# A nanobody on the loops of a Cohaesibacter phospholipid-binding protein

The surface this nanobody covered was mostly loops, with exposed backbone, a few charged side chains and a hydrophobic patch partly formed by strands. It belonged to a PBP-family phospholipid-binding protein from Cohaesibacter. All structures and binding effects here were computed and would need experimental confirmation.

Target sequence: MQLISPDFKNGDPLPQKSVSQGLGGEDLSPTLQWSGVPAEAKSLALTCYDPDAPTGSGFWHMIITNIPVSESGEISSATLPASAKSALNDAGTENFTGAYPPPDDPAHRYIFTLHALSLDEIEPDGMTGAYVRFNIMRNQLASASITGLFKNNG

Starting nanobody: QVQLQESGGGLVQAGGSLRLSCAASGRTSSLSLMGWFRQAPGTEREFVAAIIVKSGRTYYADSVKGRFTISIDKAKNTVYLQMNSLKPEDTAVYYCAAKESAWNINRAKYWGQGTQVTVSS

Modelled complex:
């Protein structure tokens, strides 16, 4: 299973569109492309997590469930599949929240993960990102990640 | 409260062109994402194109890439769909859609009444 983006390579800077509007970005998730999803998978989930955020428990930027299974495919946050559902992220919205790390921090990691699940759905309403992740991990068949970096030069 | 009104539909021969317009009225300053969907009889409504109001970034369905162009006139609060090299399979009612966030146009809050496009062979 593989996850890539036409907008950046793994370990590269995040594309500017994925930076917060407060830092001149657009709050848009990068385009993500996958291949090699297991045939047994019944649904996909997509998350963005910053483990470097100074919250004591990281920062969930985006949590999407109920993405239809395909062996390979592509997703953009502006045009999600009709079946897709979102949990509230740690900014309190059901969208993607762009990168806005503290200016004194080293670059933060923004980890996008596609999860192939043995369940046909996860209802995210009323769940925190951490609790959605808990349900994802209990039912995960495979995963793939791509990481973008961003430093706020203040 | 936002209202959307499509116009510019009609009958055209295959290979021809049409330009659709979607005029937005009401509280239009809150709109972040606008787009076009289409629905042929007996089918589900399908995504055609979308545009981010602020940045002008565009998104297209694979079936229309290279033939259709979405654009926006922010001063008139009007979104356009230029449709070139039309094919009979483009025949549908075209709907304008809009929402207040740049997130997932399939969940659009505001919809127009639709404009018919018919492409004859």
């Amino acid at each position: 299973m593989q996850l890539i983006s036409p907008d950046f390579k793994n370990g590269d800077p995040l594309p500017q569109k994925s930076v917060s509007q407060g830092l001149g970005g657009e709050d848009l998730s990068p385009t993500l492309q996958w291949s090699g999803v297991p045939a047994e998978a019944k649904s996909l989930a997509l998350t963005c997590y910053d483990p470097d955020a100074p919250t004591g428990s990281g920062f969930w930027h985006m949590i999407i469930t109920n993405i239809p299974v395909s062996e390979s495919g592509e997703i953009s946050s502006a045009t999600l599949p009709a079946s897709a559902k979102s949990a509230l992220n740690d900014a309190g919205t059901e969208n993607f929240t762009g990168a806005y790390p503290p200016p004194d921090d080293p670059a933060h990691r923004y980890i996008f993960t596609l999860h192939a699940l043995s369940l046909d759905e996860i209802e995210p309403d009323g769940m925190t990102g951490a609790y959605v992740r808990f349900n994802i991990m209990r039912n995960q068949l495979a995963s793939a990640s791509i990481t973008g970096l961003f430093k706020n030069n203040g | 409260q936002v209202q959307l009104q499509e116009s510019g539909g009609g009958l055209v021969q295959a290979g021809g062109s049409l330009r659709l317009s979607c005029a937005a009225s009401g509280r239009t300053s809150s709109l972040s994402l606008m787009g076009w969907f289409r629905q042929a009889p007996g089918t589900e409504r399908e995504f055609v194109a979308a545009i981010i109001v602020k940045s002008g970034r565009t998104y297209y369905a694979d079936s229309v890439k290279g033939r259709f162009t979405i654009s926006i006139d922010k001063a008139k609060n009007t979104v356009y769909l230029q449709m070139n090299s039309l094919k009979p399979e483009d025949t549908a009612v075209y709907y304008c859609a809009a929402k207040e966030s740049a997130w997932n146009i399939n969940r659009a809050k505001y919809w127009g009444q639709g404009t018919q496009v018919t492409v004859s062979s």

Numbering ran sequentially along each chain, without an antibody scheme. In the starting model, the binder's CDR3 loop followed target residues S77 to L80 and placed W103 against the hydrophobic patch, while CDR2 met target K17, E26 and L28. Each trial applied script-chosen substitutions to the incumbent, the best design so far.

## Around target A78 and T79

Trial 1 changed S to G at position 32 and L to I at position 33, both in CDR1. This variant was predicted to engage the target about as strongly as the incumbent did. Position 32 had no steady contact either way, and isoleucine, similar to leucine in size and hydrophobicity, still rested on target A78. Binder I105 lost its contact with target T79, and neither substitution was kept.

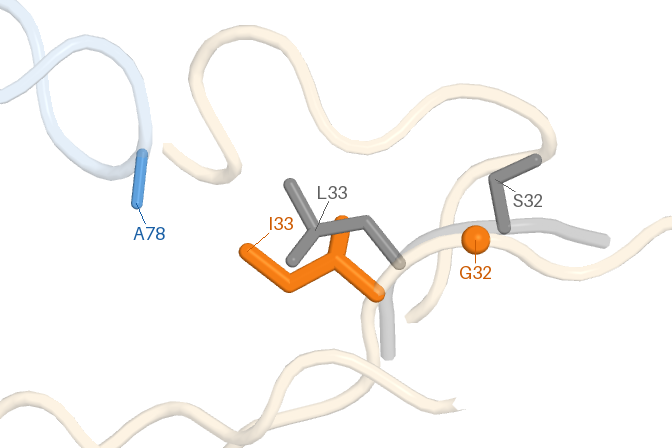
S to G at position 32 and L to I at position 33, with old side chains gray, new ones orange and target A78 blue. Throughout, dashed lines are the polar contacts of just the one model drawn; some don't hold up in repeat predictions, and the text doesn't count them.

Trial 2 changed L to F at position 33 and N to T at position 106. Computed binding came out far weaker than for the incumbent. Binder L33 had touched target A78, and N106 in CDR3 had hydrogen-bonded to the backbone of target L80. The discarded variant had no reliable placement, so crowding by phenylalanine and threonine's shorter reach were only possible explanations.

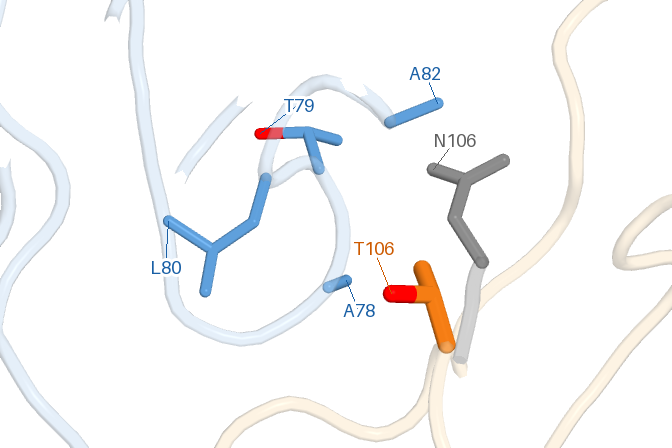
N to T at position 106, with target A78, T79, L80 and A82.

Trial 3 changed L to Y at position 33 and A to V at position 102. Given these, the binder was expected to bind far worse, and both were dropped. Binder L33 had met target A78, while A102 in CDR3 had grazed target L28, S77 and A78. Enlarging both may have crowded this spot, though no dependable structure showed it.

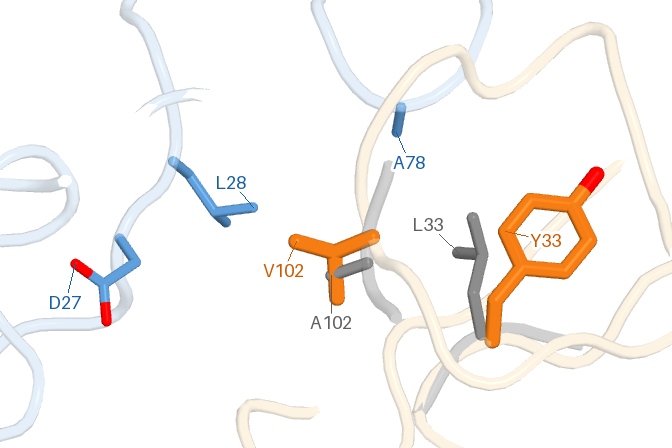
L to Y at position 33 and A to V at position 102, overlaid on the earlier pose with target D27, L28 and A78.

Trial 4 changed Y to N at position 59 and S to R at position 101. The binder's modelled hold was far weaker, so the incumbent stayed. In CDR2, Y59 had lain against target S76 and A78; in CDR3, S101 had only brushed target N95. The new contacts were uncertain, but losing a broad ring or adding a long, charged side chain could each have hurt.

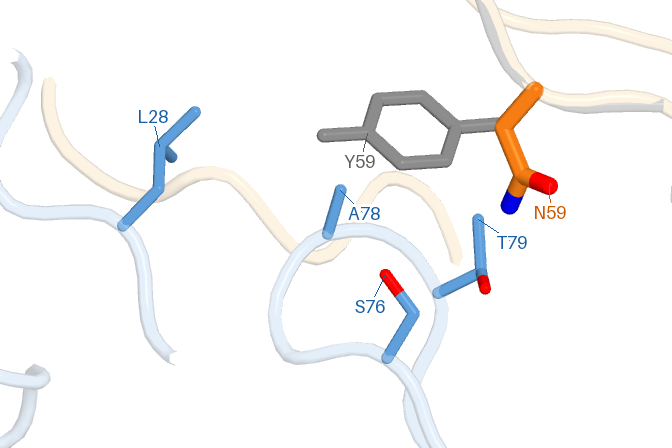
Y to N at position 59, overlaid on the earlier pose with target L28, S76, A78 and T79.

Trial 5 changed L to V at position 33 and I to E at position 105. The variant was predicted to engage far less strongly than the incumbent, and was set aside without a settled pose. Binder I105 had formed a backbone hydrogen bond with target A78 and leaned on T79. Glutamate there may have put a charge where water was scarce, or the shorter valine may have fallen short of target A78.

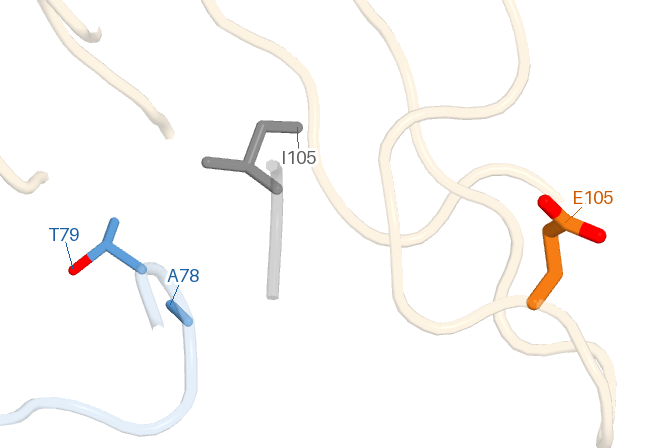
I to E at position 105, overlaid on the earlier pose with target A78 and T79.

## Target E26 and the backbone beside CDR3

Trial 6 changed S to Y at position 55 and I to Y at position 105. Predicted binding came out far weaker, and neither was retained. Binder S55 in CDR2 had hydrogen-bonded to target E26, and I105 had sat against target A78 and T79. Either site may have lacked room for tyrosine, although the variant could not be positioned with confidence.

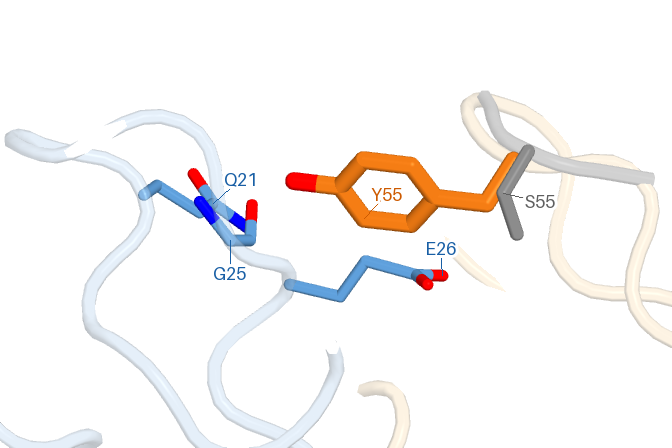
S to Y at position 55, overlaid on the earlier pose with target Q21, G25 and E26.

Trial 7 changed S to L at position 55 and R to K at position 107. With this pair, the binder was expected to bind far worse, and the incumbent stood. Leucine had no hydroxyl to offer target E26, while lysine might not have reproduced binder R107's hydrogen bond to the backbone of target A84. No trustworthy pose emerged to separate these possibilities.

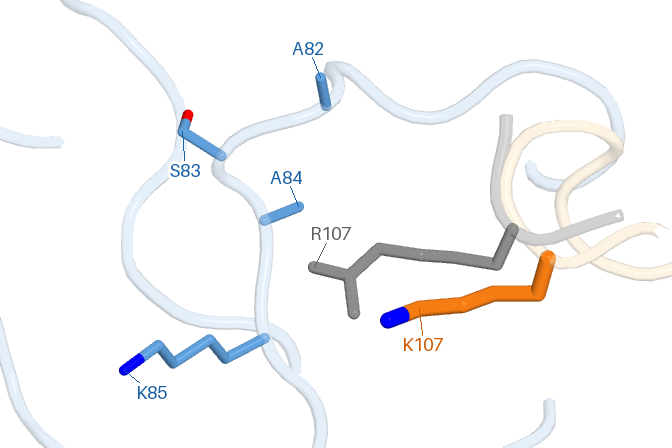
R to K at position 107, with target A82, S83, A84 and K85.

## The hydrophobic patch and the K17 edge

Trial 8 changed S to L at position 101 and W to N at position 103. The binder's computed hold was far weaker, and the variant was rejected. Binder S101 had hardly met the target, but W103 had nestled against target M62, I64, S77, L80, N95 and F96. A small, polar asparagine probably could not replace that packing, though the new arrangement was unresolved and leucine may have contributed.

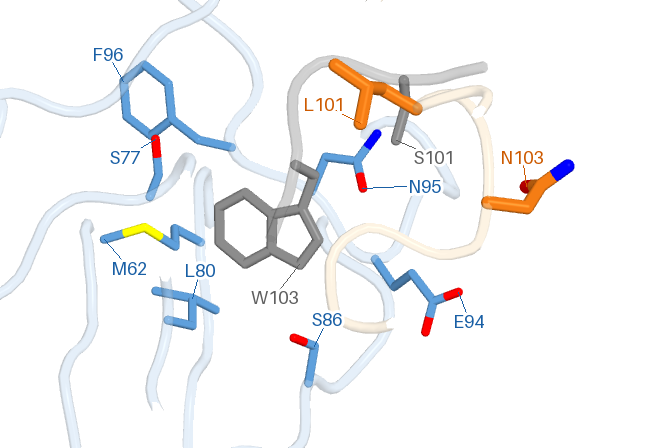
S to L at position 101 and W to N at position 103, overlaid on the earlier pose with target residues including M62, L80, N95 and F96.

Trial 9 changed R to F at position 57 and S to P at position 101. This variant was predicted to engage far less strongly than the incumbent, which remained the starting design. Binder R57 in CDR2 had formed a salt bridge with target E26 while lying against the like-charged K17. Phenylalanine could not keep that bridge, and proline may have distorted CDR3, but no clear binding geometry emerged.

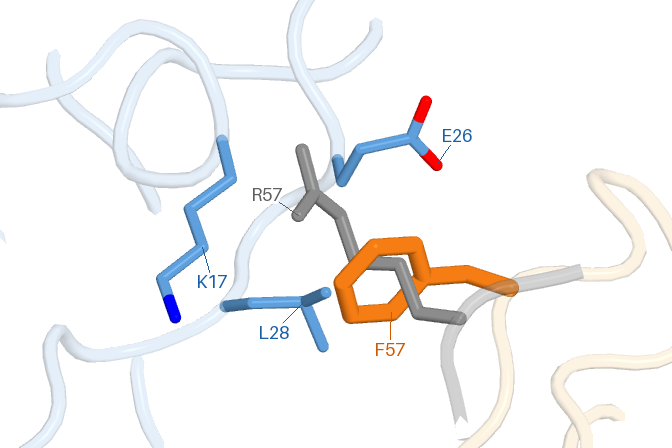
R to F at position 57, with target K17, E26 and L28.

Trial 10 changed S to A at position 32 and R to Y at position 57. Computed binding came out stronger, making this the incumbent. Binder A32 made no steady contact, while Y57 lay against target K17, E26 and L28. Elsewhere, binder framework residue K65 gained a salt bridge with target E74.

A neutral ring plausibly relieved repulsion from target K17 while adding packing, although tyrosine was not tested alone. Arginine's salt bridge was evidently dispensable, which cast more suspicion on the proline in trial 9.

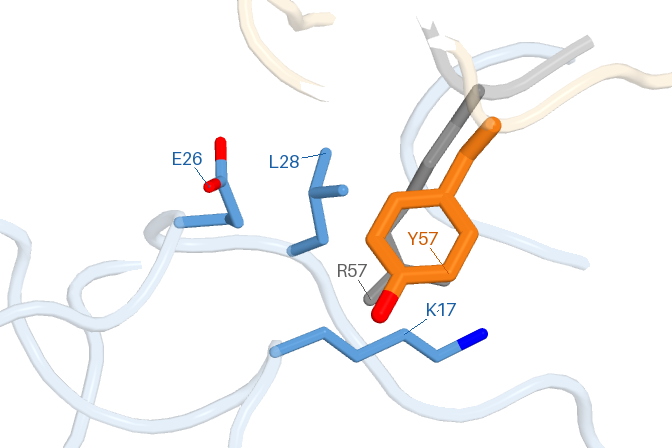
R to Y at position 57, with target K17, E26 and L28.

Trial 11 changed K to S at position 54 and W to F at position 103. Given these, the binder was expected to bind better, and both were carried forward. In CDR2, K54 had only skimmed target G25 and E26, whereas S54 hydrogen-bonded to E26. Binder F103 retained target I64, S77, L80, E94 and N95, gave up M62 and F96, and gained S86. A smaller ring apparently sufficed, but the gain could have come from either substitution.

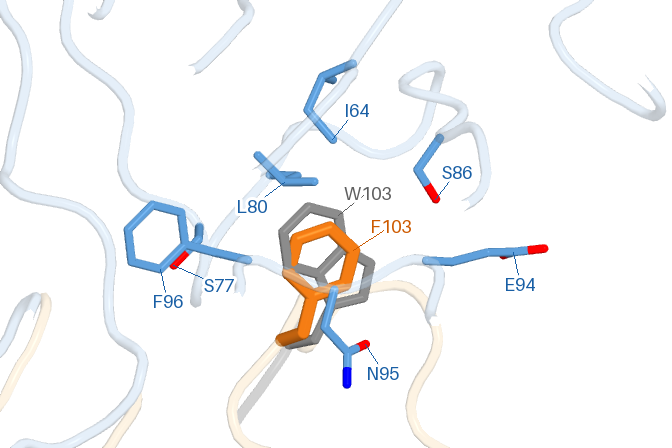
W to F at position 103, with target I64, S77, L80, S86, E94, N95 and F96.

Trial 12 changed Y to L at position 57 and F to Y at position 103. The binder's predicted hold was far weaker, and the pair was dropped. With no credible pose, the explanation rested on the old contacts. Leucine may have covered target K17, E26 and L28 less well than a flat ring, or tyrosine's hydroxyl may have suited the hydrophobic surroundings of target I64 and L80 poorly.

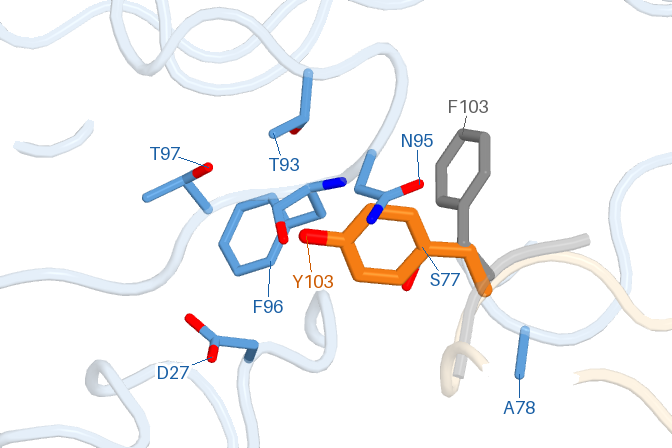
F to Y at position 103, overlaid on the earlier pose with target residues including S77, A78, N95 and F96.

## Between the target's E26 and S77 loops

Trial 13 changed S to Y at position 55 and I to N at position 105. The variant was modelled as engaging far less strongly than the incumbent, and was not kept. By then binder S55 simply rested against target E26, so bulk seemed a likelier problem there than a lost hydrogen bond. Asparagine may also have been a poor replacement for isoleucine against target T79. The new contacts could not be established.

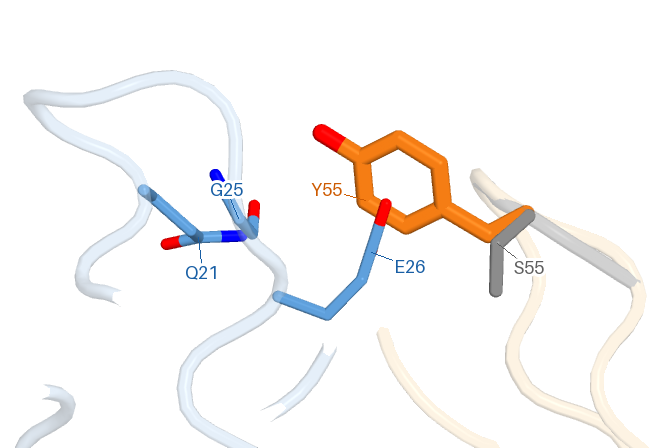
S to Y at position 55, overlaid on the earlier pose with target Q21, G25 and E26.

Trial 14 changed F to Y at position 103 and N to K at position 104. Predicted binding came out far weaker, leaving the incumbent in place. Binder N104 had paired its backbone with target S77 and A78 and touched L80, a close fit that a long lysine might have disturbed. Tyrosine at 103 again accompanied an uncertain pose, which implicated it without isolating it.

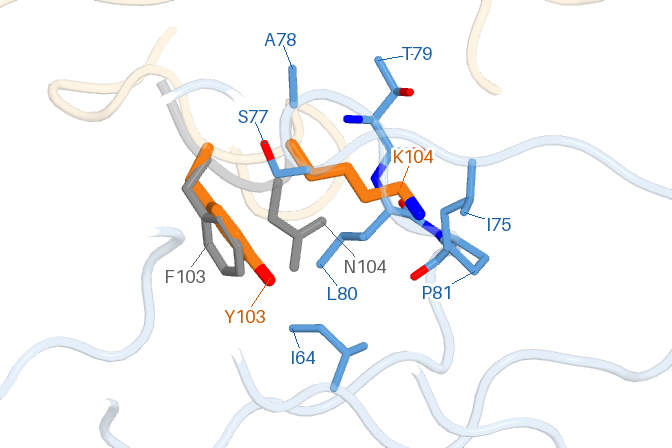
F to Y at position 103 and N to K at position 104, overlaid on the earlier pose with target residues including I64, S77, A78 and L80.

Trial 15 changed A to K at position 102 and R to K at position 107. With these, the binder was expected to bind better, and both were kept. Where alanine had made only glancing contact, binder K102 formed a salt bridge with target E26, hydrogen-bonded to its backbone and lay along L28. Lysine's hydrocarbon stem and positive tip seemed well matched to a leucine beside a glutamate.

Binder K107 lost the hydrogen bond to target A84 and merely grazed A82 and A84, so K102 was the likelier source of the gain. The tolerance of K107 here also pointed toward the leucine as the trouble in trial 7.

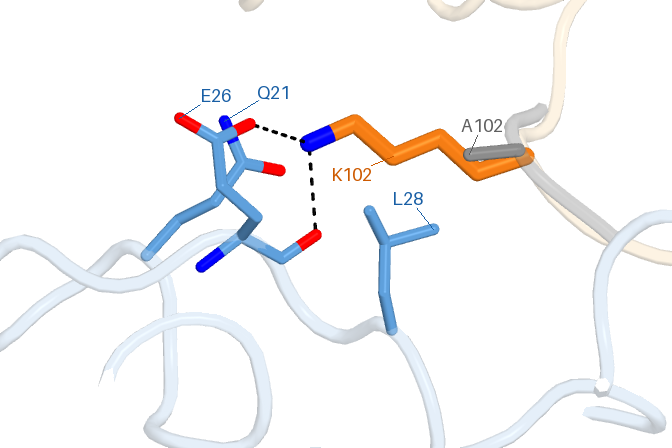
A to K at position 102, with target Q21, E26 and L28.

## The whole interface

The trial 15 design was the best overall, with far better predicted binding than the start. It carried S to A at position 32, K to S at 54, R to Y at 57, A to K at 102, W to F at 103 and R to K at 107.

Final nanobody: QVQLQESGGGLVQAGGSLRLSCAASGRTSSLALMGWFRQAPGTEREFVAAIIVSSGYTYYADSVKGRFTISIDKAKNTVYLQMNSLKPEDTAVYYCAAKESKFNINKAKYWGQGTQVTVSS

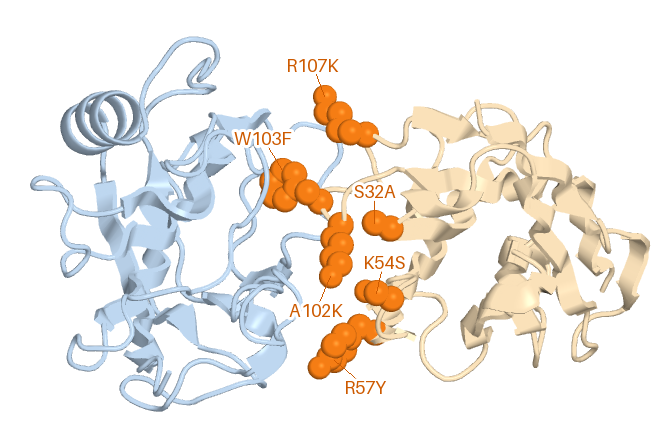
The final complex, with the target pale blue, the binder pale orange and side chains that differ from the start as orange spheres.

The predictions favored a CDR3 with a hydrophobic aromatic ring at position 103, phenylalanine in the best design, against target I64 and L80. Beside it, binder N104, I105 and N106 hydrogen-bonded to the target's backbone, while binder L33, F47 and Y59 covered the area around target A78 and T79. Near target E26 and L28, the favored binder had small serines at 54 and 55, I52 for packing, a lysine reaching in from 102, and a neutral tyrosine at 57 beside target K17.

The predictions disfavored designs with larger residues at 55 or 101, aromatic rings or valine at 33, leucine at 57, asparagine or tyrosine at 103, or the tested replacements for Y59 and N104 through N106. Because substitutions always came in pairs, each of these position-by-position lessons remained an inference.